The target is a SUKH-3 immunity protein from Cytophagales.

Target sequence: MTKLPVEIIPYFEQAGWMKGRKIDLSNLLKNEFGKYPDNYLIFISEFLDLKVHNIGEREIRIRGESRKIKYDNYIHFDLMYDEELMIDSEGEDGAIKYYSDLMGKKLYPIGMVRDDFTAAVDESLAIYIFNTGILGCVKVHDDPYQGLKNILKNDLYTHAYILEEEGEHKGKWFKRKVPKR

Starting binder: MRLDPDNPPKVEALWLASLIGGPTVEIDIEDAKAFVKYMKEKGGEAAKRAKKFIKLFERQVGDKEAAEELREILK

All structures and binding effects described here are computed predictions rather than measurements.

Step 1 makes two replacements in the binder, P5K and Q60E. P5, in a loop, has no lasting target contact, while Q60, in helix 3, hydrogen-bonds to target D116. The pair is predicted to be damaging, and the starting design remains the running best. K5 stays out of contact. E60 forms salt bridges with target R58 and R114 but puts a negative charge beside D116. Repulsion may outweigh the new bridges, although neither replacement is tested alone.

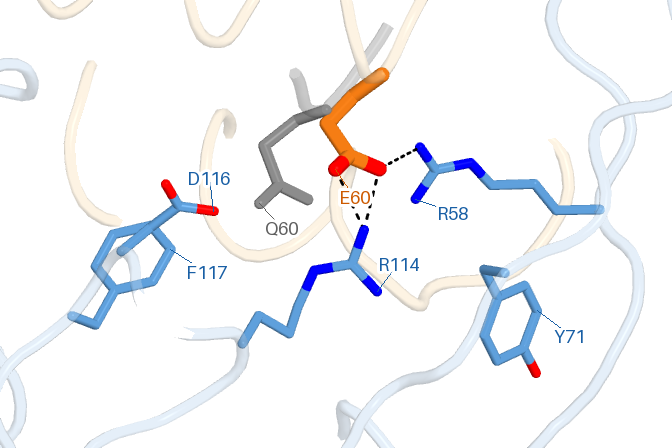
Q60E near target R58, R114 and D116, with the old side chain gray, the new one orange and target residues blue. In every panel, a dashed line is a polar contact in that particular model; some don't hold up in repeat predictions, and the text doesn't count them.

Step 2 tries I29K in helix 2, where the isoleucine rests against target I62. The calculation strongly disfavors it. No reliable bound arrangement emerges, plausibly because a charged lysine makes a poor partner for a hydrophobic side chain.

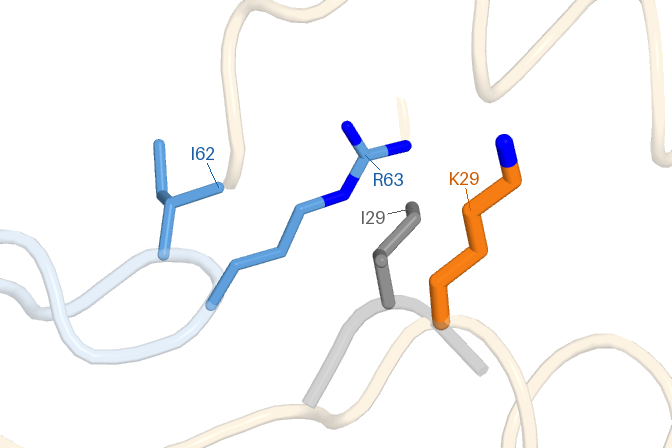
I29K with target I62 and R63.

Step 3 combines K42H in helix 2 with K52Y in helix 3. K42 forms a salt bridge with target E166, and K52 forms one with target D93 while lying against G133. This variant is disfavored, and its placement on the target is uncertain. Removing two positive charges that face acidic residues could be the cause, but their shares cannot be separated.

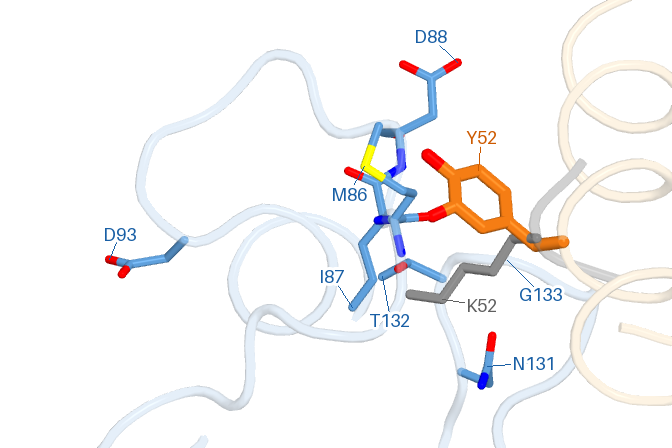
K52Y near target D88, D93 and G133.

Step 4 is S18I, at a helix 1 serine that only grazes target R58. The replacement is predicted to be advantageous and joins the running best. The binder shifts, and the backbone of I18 hydrogen-bonds to target R114. Binder W15, L19 and M39 gain packing against target I134, I129 and L135, respectively. Since a backbone bond needs no particular side chain, the benefit probably comes indirectly, from how the binder settles.

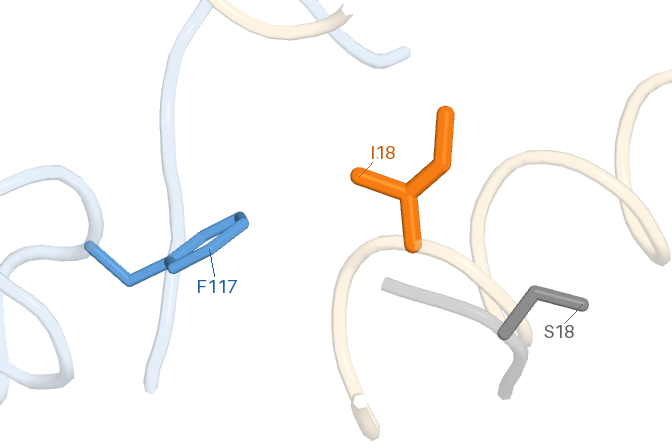
S18I with target F117.

Step 5 pairs F35M in helix 2 with E69I in helix 4. F35 packs against target L135, and E69 has a salt bridge to target R63. The calculation disfavors the combination. M35 merely brushes target I134, I69 hardly reaches R63, and binder R49 loses several polar contacts. Giving up either the aromatic packing or the charge pair could account for the result.

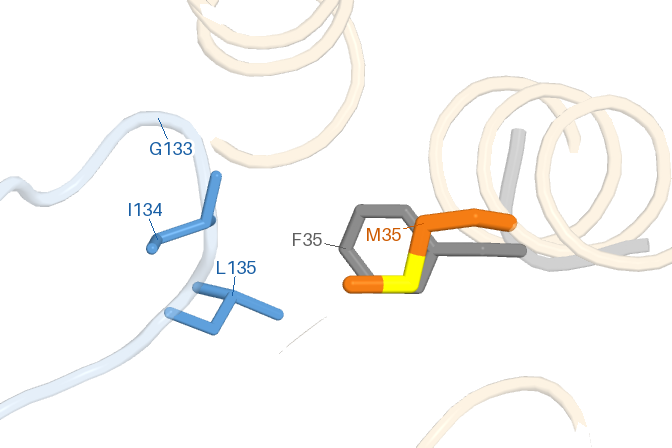
F35M with target G133, I134 and L135.

Step 6 introduces L14E in helix 1, where the leucine has no consistent target contact. The calculation favors it, so it is carried forward. E14 only skims target I162, F174 and R176, but the binder moves again: its E12 now packs against target L135 and hydrogen-bonds to that residue's backbone, and its L16 meets target F117. Some contacts from step 4 disappear. A glutamate may suit a site near R176 better than leucine, though its light contacts alone do not explain the gain.

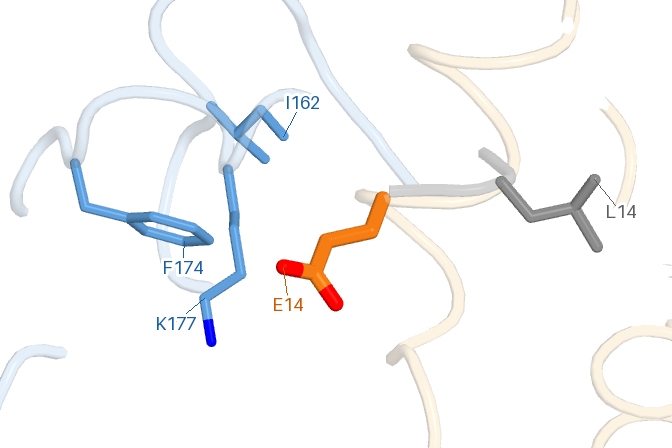
L14E with target I162, F174 and K177.

Step 7, L16A, shortens a helix 1 side chain that lies against target F117, I134 and G136. The change is predicted to be damaging. Alanine loses F117 and scarcely reaches the other two, which suggests that this hydrophobic patch needs a larger side chain to fill it.

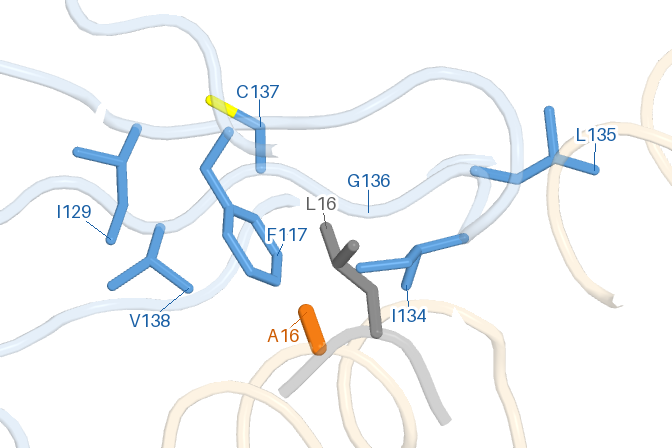
L16A with target F117, I134 and G136.

Step 8 makes E14W and G62Y. E14 lightly touches target I162, F174 and R176, while the backbone of loop residue G62 hydrogen-bonds to target R67. Together they are strongly disfavored. Y62 keeps that bond and adds packing on target I69, but W14 only grazes target R181. The binder shifts, losing its E12 contacts with target L135 and its L16 contact with target F117. Either bulky ring might be displacing it.

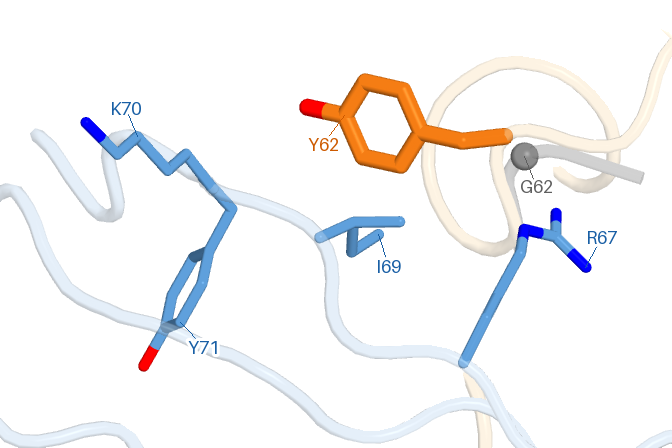
G62Y with target R67, I69 and Y71.

Step 9 tests T24V in the binder's strand, where threonine lies against target E59 and R61. It is predicted to be tolerated, with no clear gain, and is not kept. The similarly shaped valine makes the same contacts, so the hydroxyl appears dispensable.

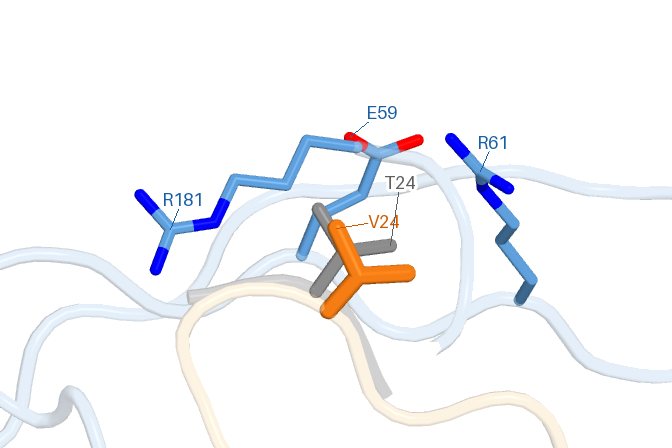
T24V with target E59, R61 and R181.

Step 10 is K10R, at a helix 1 lysine with no persistent target contact. The calculation finds little difference, and the running best is unchanged. R10 does form a salt bridge with target E164 and rests on F174. These new contacts bring no evident benefit, perhaps because pairing charges at the surface also costs their interactions with water.

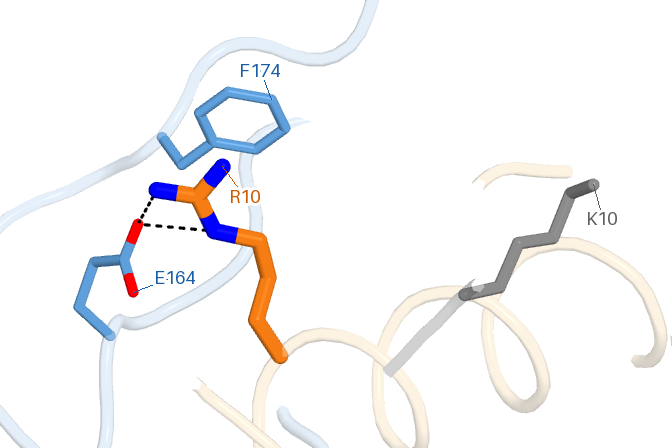
K10R with target E164 and F174.

Step 11 makes R49F in helix 3, where the arginine packs against target L135. The prediction is that this is very damaging, and no dependable complex is obtained. A hydrophobic neighbor does not guarantee that a ring will fit. Arginine offers a flexible chain and a charged tip, which earlier paired with target E165, and either property may matter.

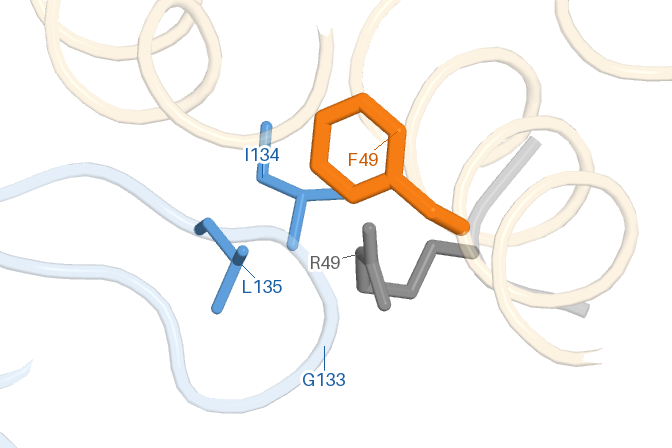
R49F with target G133, I134 and L135.

Step 12, A17M, enlarges a helix 1 alanine that just reaches target V138 and I162. It is disfavored by the calculation. Methionine packs against both and also target V178, so the contacts do not explain the loss. The longer chain may crowd a place where the helix needs to sit close.

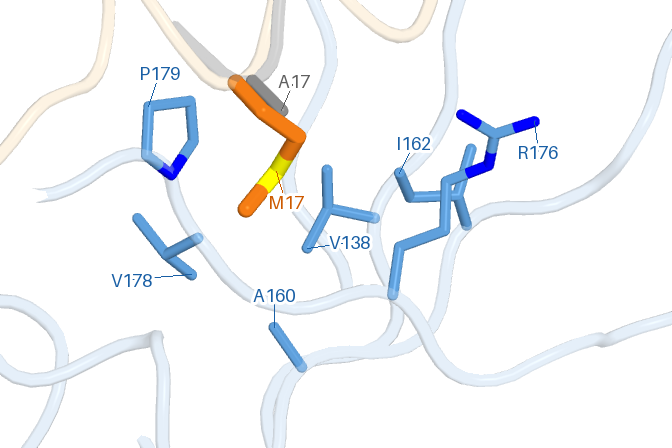
A17M with target V138, I162 and V178.

Step 13 combines K10R with I29F. K10 has no regular target partner, and I29 sits against target I62. The pair is predicted to be tolerated but offers no advantage and is set aside. R10 makes no stable contact here, while F29 packs on target I62 and R63. Taken with step 2, this suggests that position 29 needs hydrophobic character more than an exact shape.

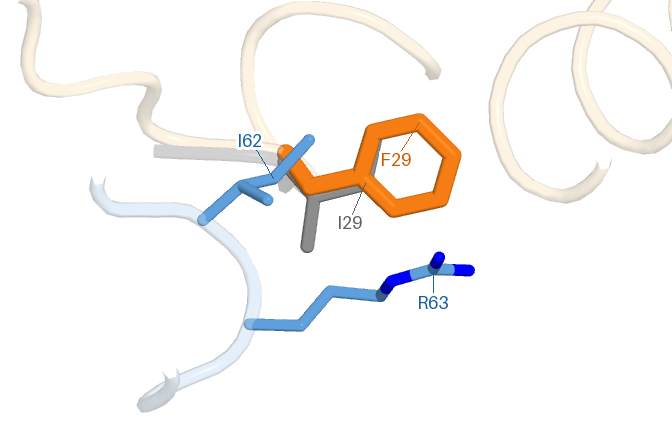
I29F with target I62 and R63.

Step 14 tries G22T in the loop before the binder's strand, where the glycine backbone hydrogen-bonds to target R58 and N154. The calculation disfavors it by a wide margin. T22 keeps both bonds and touches target Y157, but binder L16, I20 and T24 lose contacts with target I134, R58 and R61, respectively. Branched threonine probably restricts the loop's backbone, disturbing the segments on either side.

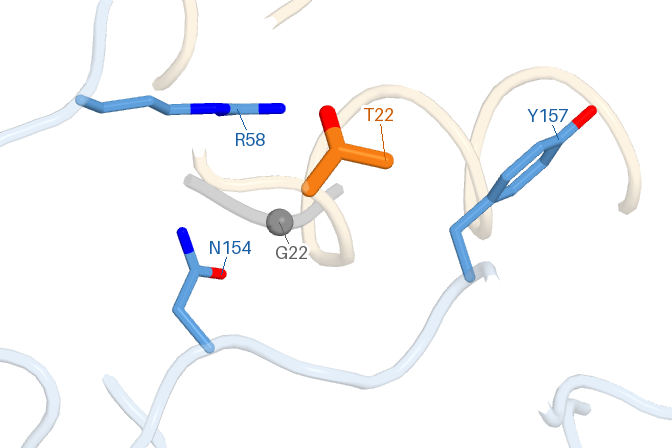
G22T with target R58, N154 and Y157.

Step 15 joins P9K with K10R in helix 1, where neither old residue holds a target contact. This pair is predicted to be advantageous and enters the running best. K9 lies against target L135, E165 and E166, with a backbone hydrogen bond to E166, while R10 pairs with target E164 and packs on F174. Positive side chains plausibly suit this acidic stretch. Because K10R alone made little difference, the gain seems to require P9K, by itself or in cooperation with the arginine.

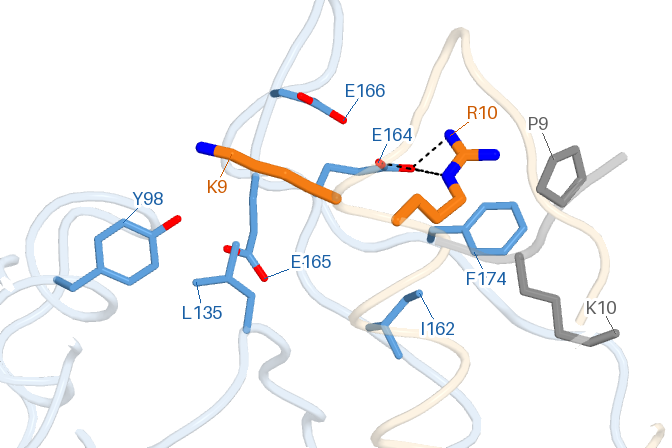
P9K and K10R with target L135, E164, E165, E166 and F174.

Step 16 is R59V in helix 3, where the arginine both packs against target D116 and forms a salt bridge with it. The replacement is predicted to be highly damaging. Valine retains the packing but cannot pair with the charge, and distant binder residues P8 and K9 lose contacts with target E166. The salt bridge may help hold the whole binder in position.

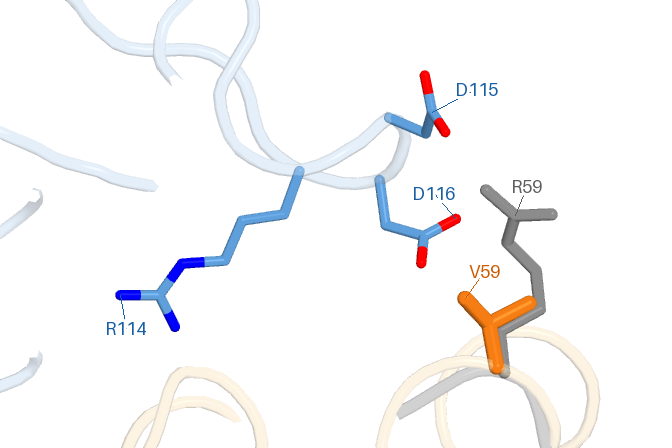
R59V with target R114, D115 and D116.

Step 17 makes L19A and R59N. The backbone of L19, in helix 1, hydrogen-bonds to target R114, and R59 has its salt bridge to target D116. The calculation strongly disfavors the pair. A19 keeps the backbone bond and touches target F117, while N59 offers D116 a neutral hydrogen bond. The same P8 and K9 contacts vanish as in step 16, pointing again to the lost arginine, although L19A may contribute.

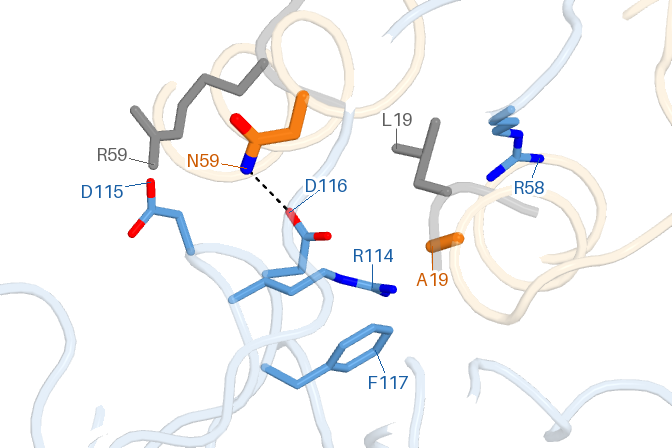
L19A and R59N with target R114, D116 and F117.

The best design overall is the one from step 15, carrying P9K, K10R, L14E and S18I. The calculation favors it greatly over the start and models its interface with confidence.

Final binder: MRLDPDNPKRVEAEWLAILIGGPTVEIDIEDAKAFVKYMKEKGGEAAKRAKKFIKLFERQVGDKEAAEELREILK

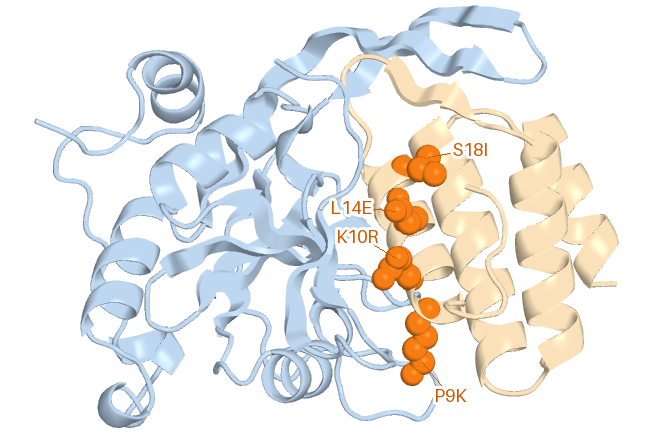
The final complex, with the target pale blue, the binder pale orange and side chains that differ from the start as orange spheres.

For this target, the predictions favor a binder that covers the hydrophobic surface around target F117, I129, I134 and V138. Binder L16, I20, F53 and L56 provide that cover, though only L16 is tested. Nearby, the preferred residues are a small alanine at binder position 17, isoleucine over serine at 18, and glycine at 22. Binder residues 23 to 27 pair their backbone with the target strand at E59 and R61. Position 24 accepts threonine or valine, and position 29 suits a hydrophobic side chain against target I62.

Around this core, the predictions favor complementary charges: binder R59 at target D116, K9 and R10 beside target E164 to E166, and E14, which in the final model forms a salt bridge with target R176. They argue against shrinking binder L16, enlarging A17 or G22, putting lysine at 29 or phenylalanine at 49, and removing the charge at 59. On weaker evidence from paired replacements, they also favor keeping binder F35, K42, K52, Q60, G62 and E69.